Scientist: The starting design is an antibody Fv against a DUF1508 domain-containing protein from Bordetella.

The target sequence is: MGEAETDWRQADDYYWAGAPGWTICRVWVGGAYRYELWHTRDGVGRMVGSRASFQGAVALFEQQAKG

The starting heavy and light chains are: VH: QVQLVQSGAEVKKPGSSVKVSCKASGGSLYNYIISWVRQAPGQGLEWMGWILLKLGMANYAQKFQGRVIITADESSNTAYMELNSLKSEDTAVYYCAKDLHPARSGFGLNFNLILAIWGQGTMVTVSS VL: DIVLTQTPLSLPVSLGDQASISCRSSQSLVDGLGNNFLHWYLQKPGQSPKLLIYKASNRASGVPDRFSGSGSGTDFTLKISRVEAEDLGVYFCSQSYQTHIVTFGAGTKLELK

A model of the two together, with the target as the first chain:
């Protein structure tokens, strides 16, 4: 998955599934929405980071995919 | 109406692991965040982490990262906390707690935790 | 990291007294909608903690109205208008303003003189 755009499928109004094991969730934080990038490995998910926009969370994923 | 019943007390040697269970009755854990909190003798409360079974998400307090694994099983309606590489300072009562509200709200997910229903606690003693 | 400081650490009372317990946060706990993510728990001797007050001022189900919470931002107070024997124990404040994270205060022991 070089720099090609990953399809993010919206599975519900609060989360999107991308590459295998990767999700973005919309989360209520302090009176505003934030978008959290999660990575599930071996059945255990962890938060990679959060951003103020969906596109920001996608950009964070792309940073992880390069490294 | 939901009740959380935890597994019995355990005595462990340093370096070993413990896995405490937390079974719910009167309602499903599926849509709720379940937290684990411990209390060393004579001390305050220390949050360890949580799980949301519906989405397979877990988060851990920095102090326990790498030593704690929190899991849950939908079919048995049971959450688990496993703590590895036990030390004497891990001697404590371990509690599970169910959040007040389902994690999903009309605005998205809500991880501002309010620990509404608590298990009875499980004493874990770590000694040689 | 958010630090919660409870005062006093020990509060001797006689039954029937009014009691007041303070919780101060190192950071504001109020969100853009005016919700304060500060909660109060009571742990009676030999028992699990029990939720008393959530979001600064909302009594949990079954909690008597002699318990009240107030405050906003960084300064919060739990009051008991007339202390009863069943109210004795350790009171903890807790914050969940930080998404995913829970912090507890050190506790205030409410005990008989």
């Amino acid at each position: 998955m070089g720099e090609a755009e990953t399809d993010w499928r919206q599975a519900d109004d609060y989360y999107w599934a991308g590459a295998p094991g990767w999700t973005i969730c919309r989360v209520w934080v302090g009176g505003a929405y934030r978008y959290e990038l999660w990575h599930t490995r071996d059945g255990v998910g962890r938060m990679v980071g959060s951003r103020a926009s969906f596109q920001g969370a996608v950009a964070l994923f792309e940073q992880q995919a390069k490294g | 109406q939901v009740q959380l019943v935890q597994s019995g007390a355990e005595v462990k040697k340093p370096g070993s692991s413990v896995k405490v269970s937390c079974k719910a009755s009167g309602g499903s854990l599926y849509n709720y965040i379940i937290s684990w909190v411990r209390q060393a003798p004579g001390q305050g409360l220390e949050w360890m982490g949580w799980i949301l079974l519906k989405l397979g998400m877990a988060n851990y307090a920095q102090k326990f990262q790498g030593r704690v694994i929190i899991t849950a099983d939908e079919s048995s309606n049971t959450a688990y906390m496993e703590l590895n590489s036990l030390k004497s300072e891990d001697t404590a009562v371990y509690y599970c707690a169910k959040d007040l509200h389902p994690a999903r709200s009309g605005f998205g997910l809500n991880f501002n935790l309010i620990l509404a229903i608590w298990g009875q606690g499980t004493m874990v003693t770590v000694s040689s | 990291d958010i630090v919660l400081t409870q005062t006093p650490l020990s509060l001797p009372v006689s039954l029937g007294d009014q009691a007041s317990i303070s919780c101060r946060s190192s950071q504001s706990l109020v969100d853009g909608l005016g919700n304060n993510f500060l909660h109060w728990y009571l742990q009676k001797p030999g028992q699990s903690p029990k939720l008393l007050i959530y979001k600064a001022s909302n009594r949990a189900s079954g909690v008597p109205d002699r318990f009240s919470g107030s405050g906003s931002g960084t300064d919060f107070t739990l009051k008991i208008s007339r202390v009863e024997a069943e109210d004795l124990g350790v009171y903890f404040c807790s914050q969940s303003y930080q998404t995913h994270i829970v912090t507890f205060g050190a506790g205030t022991k409410l005990e008989l003189k």

How does it sit?

Colleague: Mostly against the target's strands. Numbering runs sequentially along each chain, and I mark antibody residues as heavy or light. In CDR-H3, heavy L109 pairs its backbone with target R26 and W28, heavy F111 rests on V27, and heavy R104 forms salt bridges with D12 and D13. In CDR-H2, heavy W50 and M57 cover target W38, while heavy L55 meets Y15. Light CDR-L1 lies by the target's G30 loop, and light H100 hydrogen-bonds to E36. All structures and binding changes here are computed, with no measurement to confirm them.

Scientist: What happens to binding with heavy A58→L and heavy G108→D?

Colleague: It likely goes down. Heavy A58 only grazes target W38, G45 and R46, and heavy G108 grazes Y14, R26 and Y33. The variant has no reliable pose, so crowding or a poorly accommodated charge is only a guess. The start remains the running best.

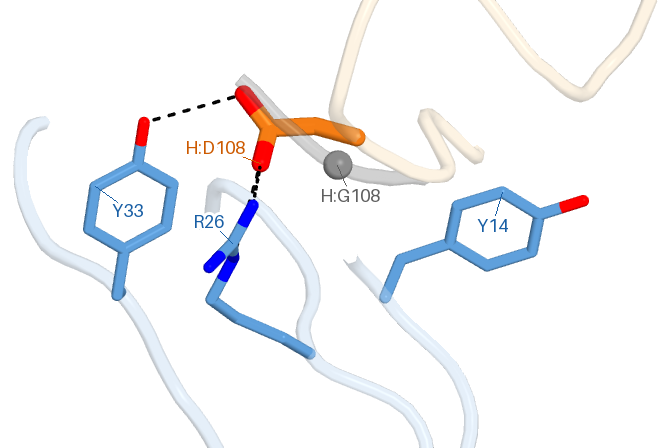
Heavy G108→D near target Y14, R26 and Y33, with the old side chain gray, the new one orange and target residues blue. Throughout, dashed lines are the polar contacts of just the one model drawn; some don't hold up in repeat predictions, and the text doesn't count them.

Scientist: Is binding diminished with light G32→N and light F37→W?

Colleague: No, it is predicted to be enhanced, and both swaps carry forward. In CDR-L1, light G32's backbone hydrogen bond to target G30 gives way to a faint touch from asparagine, while light L33 gains packing on G30. Light 37 has no steady target contact either way. These contacts don't clearly explain the gain.

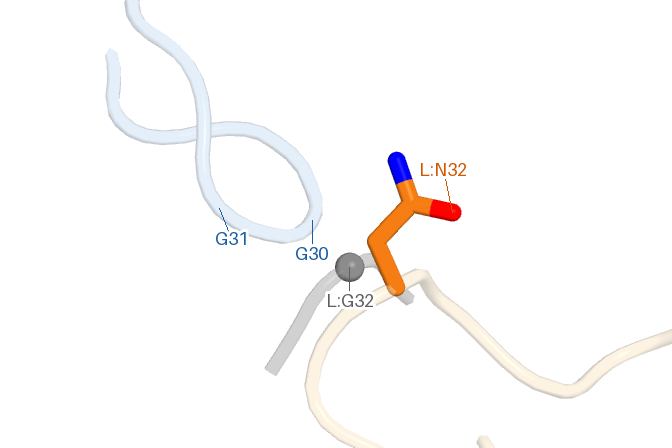
Light G32→N beside target G30 and G31.

Scientist: Does heavy F107→G gain or lose affinity against the running best?

Colleague: It gains predicted affinity and becomes the running best. The phenylalanine packs on target W28 and hydrogen-bonds to Y33 through its backbone. Glycine gives up the packing, but its backbone bonds to both R26 and Y33. Heavy S105 gains a backbone bond to W28, and light N32 bonds to G30, though heavy L109 and light L33 lose some packing. Removing the ring may let CDR-H3 settle into better backbone contacts.

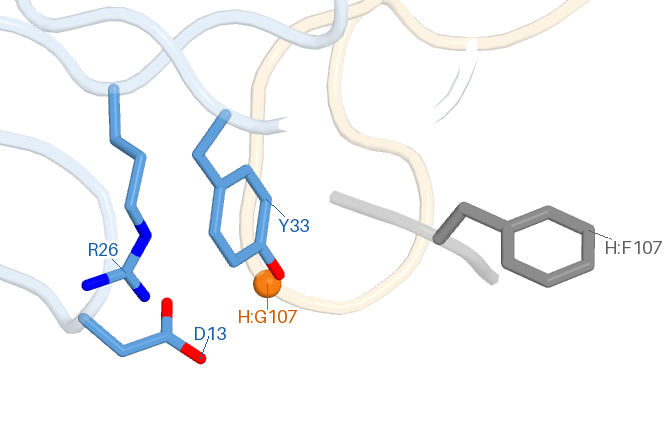
Heavy F107→G with target D13, R26 and Y33, the old binder laid onto the new pose.

Scientist: How does the design with heavy G108→N and light N32→F bind?

Colleague: Far more weakly than the running best, by prediction. Heavy N108 turns glancing contacts into a hydrogen bond with target R26 and packing on W28 and Y33. Light F32 still packs on G30 and bonds to it backbone to backbone. Heavy S105 loses its W28 bond, but the contacts hardly explain so large a drop. Added contacts need not mean a better design.

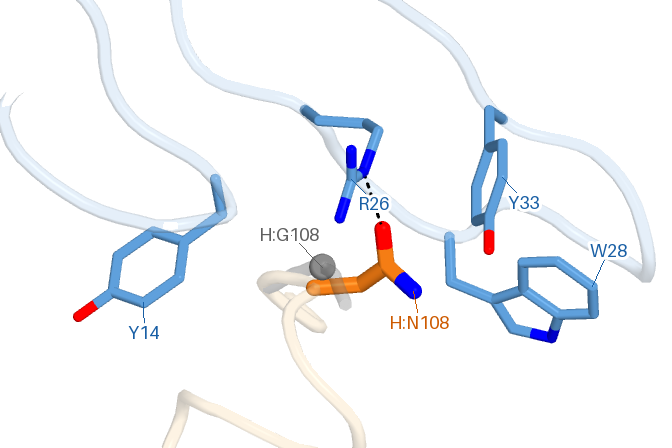
Heavy G108→N among target Y14, R26, W28 and Y33.

Scientist: What happens with heavy L55→N and heavy F111→Y?

Colleague: Binding likely falls sharply, and no dependable pose emerges. In the running best, heavy L55 packs on target Y15 and heavy F111 on V27. Both swaps put polar groups into hydrophobic contacts, which could be costly, but their effects can't be separated.

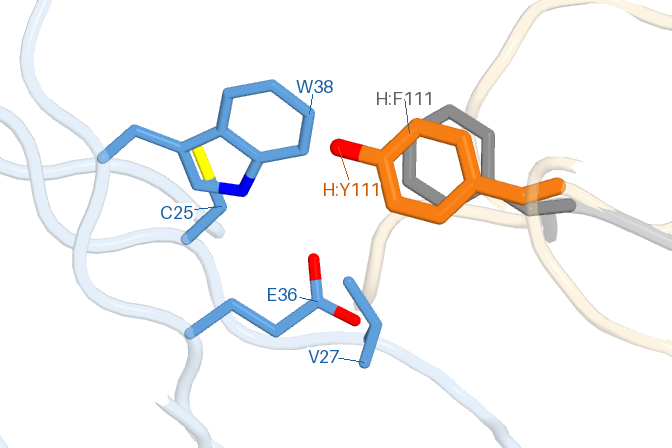
Heavy F111→Y near target C25, V27, E36 and W38.

Scientist: Is binding diminished with heavy S105→K and light H100→Y?

Colleague: Yes, greatly diminished in the prediction. Heavy 105 loses its backbone bond to target W28, and the lysine merely brushes Y33. Light Y100, in CDR-L3, keeps the histidine's hydrogen bond and packing with E36. Elsewhere, the heavy R104 bridge to D12 and the light N32 bond to G30 disappear. The loops may be shifting, through either swap.

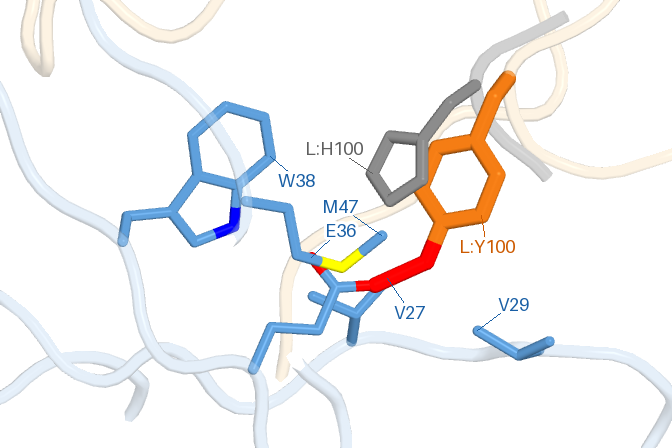
Light H100→Y near target V27, V29, E36, W38 and M47.

Scientist: Does heavy G106→A gain or lose affinity?

Colleague: It loses predicted affinity. The glycine barely reaches target D13. Alanine gains a backbone bond to Y33, but heavy S105 loses its bond to W28 and heavy R104 its bridge to D12. This lone swap suggests that the loop needs glycine's small size or backbone freedom here.

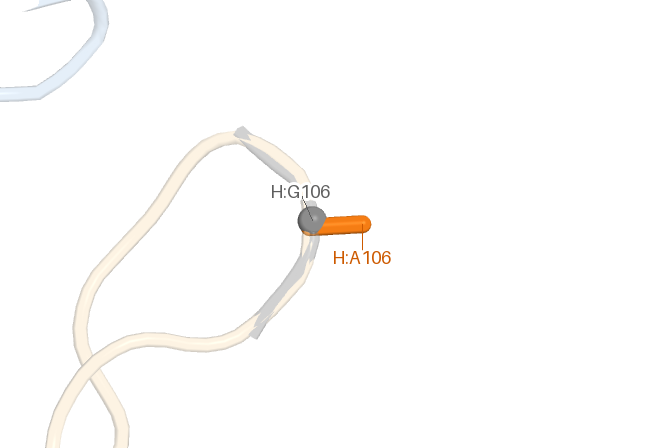
Heavy G106→A, with no target residue close enough to be drawn.

Scientist: How does the heavy F111→D design bind?

Colleague: It is expected to bind much more weakly, and its pose is uncertain. The swap removes the ring that covers target V27 and puts a carboxylate at a hydrophobic spot near acidic E36. Lost packing and an ill-placed charge could both contribute.

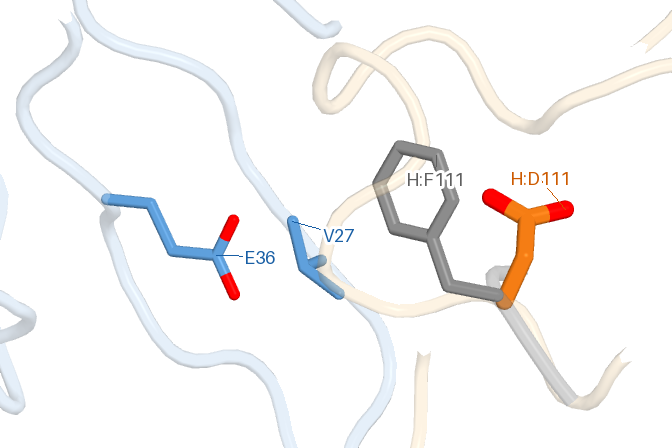
Heavy F111→D with target V27 and E36, the variant laid onto the earlier design's pose.

Scientist: What happens to binding with heavy N59→S?

Colleague: It likely stays put. Asparagine and serine both just skim target W38, so this CDR-H2 side chain seems to contribute little. The running best keeps asparagine.

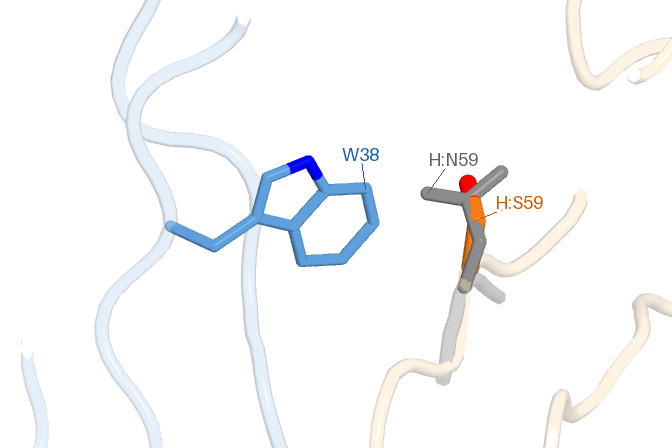
Heavy N59→S beside target W38.

Scientist: Is binding diminished with heavy L52→F, M57→L and N110→R?

Colleague: No, the prediction has it enhanced, and all three carry forward. Heavy 52 goes from no steady contact to brushing target Y14. Heavy L57 keeps the methionine's packing on W38 but loses C25. Heavy R110 packs on W28, where asparagine had no lasting contact; arginine's long, flat-ended side chain suits an aromatic face. Heavy G56 and A58 also gain backbone bonds with target G45. Better strand pairing may help, though no single swap can take the credit.

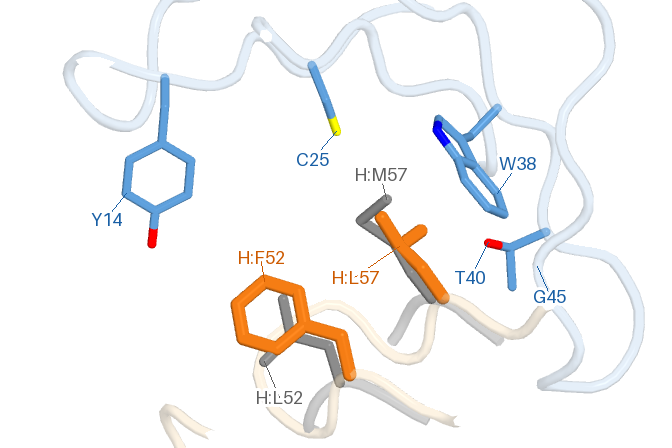
Heavy M57→L and L52→F with target Y14, C25, W38, T40 and G45.

Scientist: Do heavy G56→R and heavy G108→A gain or lose affinity?

Colleague: Together they gain predicted affinity, giving a new running best. Heavy R56 keeps the backbone bond to target G45, and heavy A58 adds one to R46. Heavy A108 packs on R26, V27, W28 and Y33, where glycine made only faint contact. The bond to Y33 passes from heavy G107 to G106. A methyl may fill a space that suits aspartate or asparagine poorly, but each of those swaps has a companion.

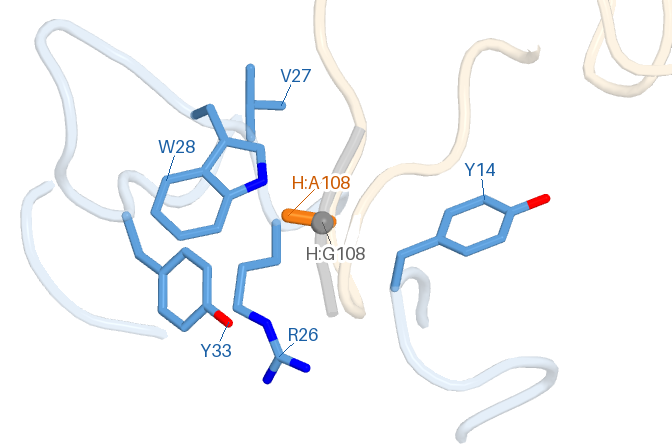
Heavy G108→A among target Y14, R26, V27, W28 and Y33.

Scientist: How does the design with heavy R104→F and heavy L109→M bind?

Colleague: More weakly than the running best, as modelled. Heavy F104 still packs on target Y14 but cannot make the salt bridge to D13. Heavy M109 keeps leucine's packing on Y14 and C25 and its backbone pairing. Heavy S105 and G106 lose their bonds to W28 and Y33. Losing a positive charge beside the acidic residues is a plausible cause, though it isn't isolated.

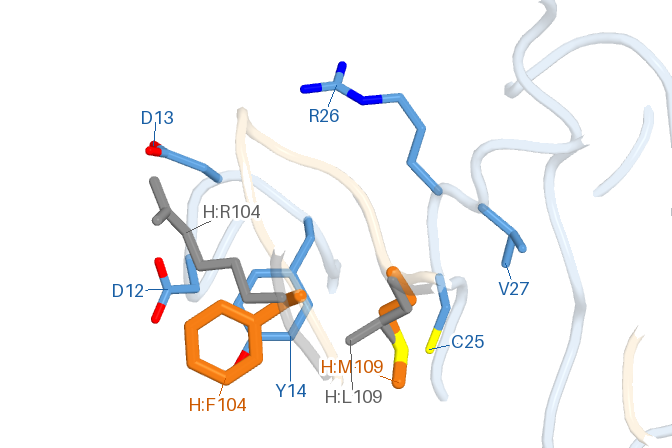
Heavy L109→M and R104→F with target D12, D13, Y14, C25, R26 and V27.

Scientist: What happens to binding with heavy R110→G?

Colleague: It likely goes down. Arginine's packing on target W28 vanishes, and so does heavy S105's bond to that residue. Light L33 picks up W28, apparently without compensating. As a lone swap, this supports a real role for the arginine side chain.

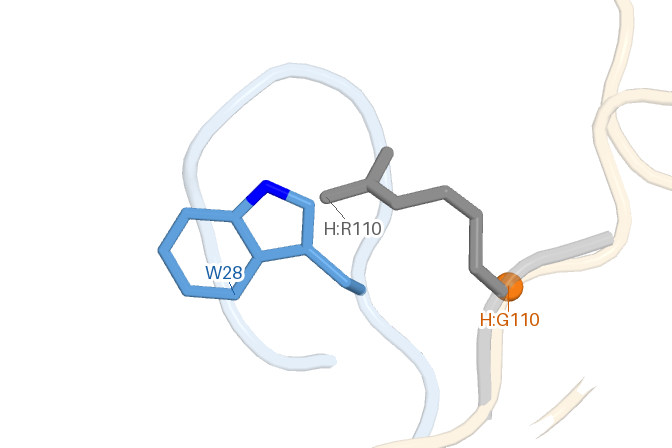
Heavy R110→G beside target W28.

Scientist: Is binding diminished with heavy G107→A?

Colleague: No, it is predicted to be about the same, so glycine stays. Alanine keeps the backbone bond to target R26. Heavy R104 gains a bridge to D12, while heavy G106 loses its bond to Y33. This position seems to tolerate a methyl better than a phenyl ring.

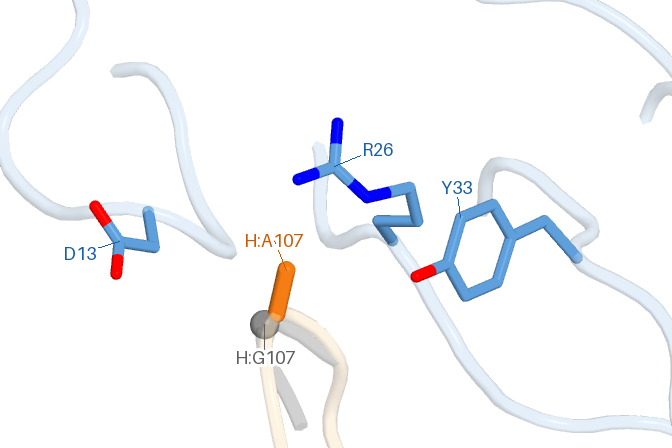
Heavy G107→A near target D13, R26 and Y33.

Scientist: Does the design with heavy R110→Y, heavy N112→D and light T99→L gain or lose affinity?

Colleague: It loses computed affinity. Heavy Y110 still packs on target W28, and light L99 on V29, while heavy D112 loses asparagine's slight contact with W28. Heavy S105 and G106 lose their bonds to W28 and Y33, and heavy A108 comes off R26. Extra packing by light L33 seems not to offset the CDR-H3 losses, and the responsible swap is unclear.

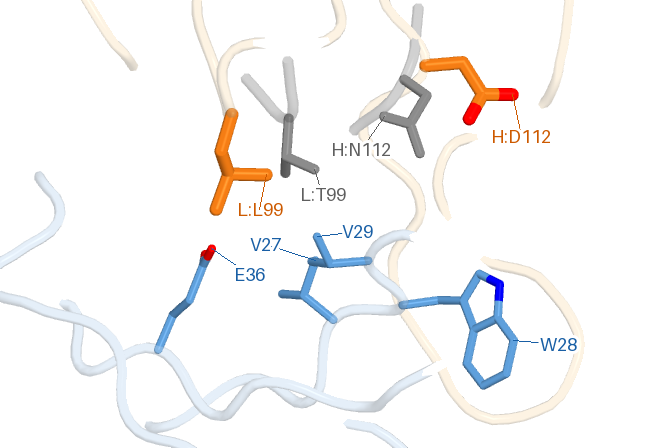
Light T99→L and heavy N112→D with target V27, W28, V29 and E36.

Scientist: How does the design with heavy R56→Q and light H100→Y bind?

Colleague: It is predicted to bind more weakly. Heavy Q56 keeps the backbone bond to target G45. Light Y100 still bonds to E36 and packs on M47, but trades packing on W38 for E36. Heavy A58 loses its R46 bond, and heavy S105 and A108 lose their contacts with W28. Both designs with this tyrosine fare worse, although neither tests it alone.

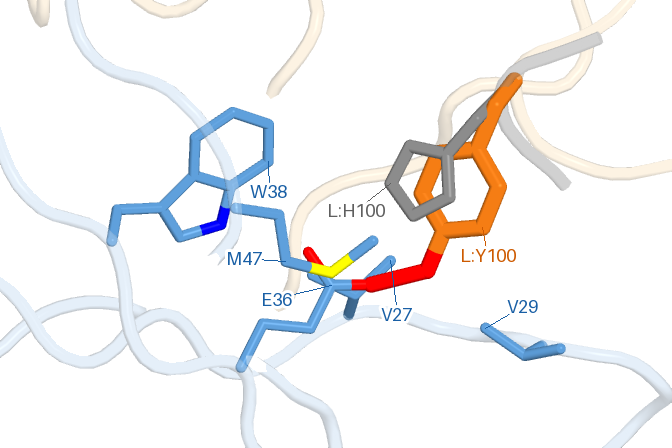
Light H100→Y with target V27, V29, E36, W38 and M47.

Scientist: Which design is best overall?

Colleague: The one carrying heavy L52→F, G56→R, M57→L, F107→G, G108→A and N110→R, with light G32→N and F37→W. It is predicted to bind far better than the start, with a confidently modelled interface.

Its sequences are: VH: QVQLVQSGAEVKKPGSSVKVSCKASGGSLYNYIISWVRQAPGQGLEWMGWIFLKLRLANYAQKFQGRVIITADESSNTAYMELNSLKSEDTAVYYCAKDLHPARSGGALRFNLILAIWGQGTMVTVSS VL: DIVLTQTPLSLPVSLGDQASISCRSSQSLVDNLGNNWLHWYLQKPGQSPKLLIYKASNRASGVPDRFSGSGSGTDFTLKISRVEAEDLGVYFCSQSYQTHIVTFGAGTKLELK

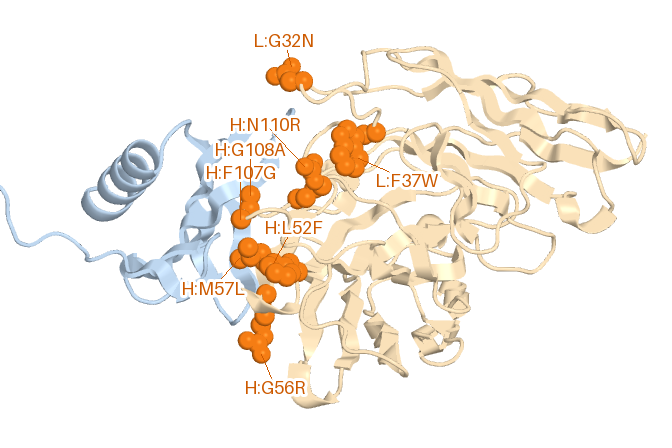
The whole final complex, with the target pale blue, the binder pale orange and side chains that differ from the start as orange spheres.

Scientist: So what does this target want from a binder?

Colleague: The predictions favor backbone hydrogen bonds from CDR-H3 to target R26, W28 and Y33, and from CDR-H2 to G45 and R46. Small residues suit the middle of CDR-H3: glycine at heavy 106, glycine or alanine at 107, and probably alanine at 108. Single swaps support phenylalanine at heavy 111 over target V27 and arginine at heavy 110 on W28.

With less direct evidence, they favor a positive heavy 104 by target D12 and D13, and hydrophobic side chains at heavy 55 on Y15, heavy 50 and 57 on W38, and heavy 109 on Y14 and C25. The best design also has light N32 at target G30 and light H100 at E36.

They argue against bulk at heavy 106 and 107, a negative charge at heavy 111, and probably polar side chains at heavy 108. They also caution against disturbing heavy S105's backbone bond to target W28, since every design that loses it is predicted to bind more weakly.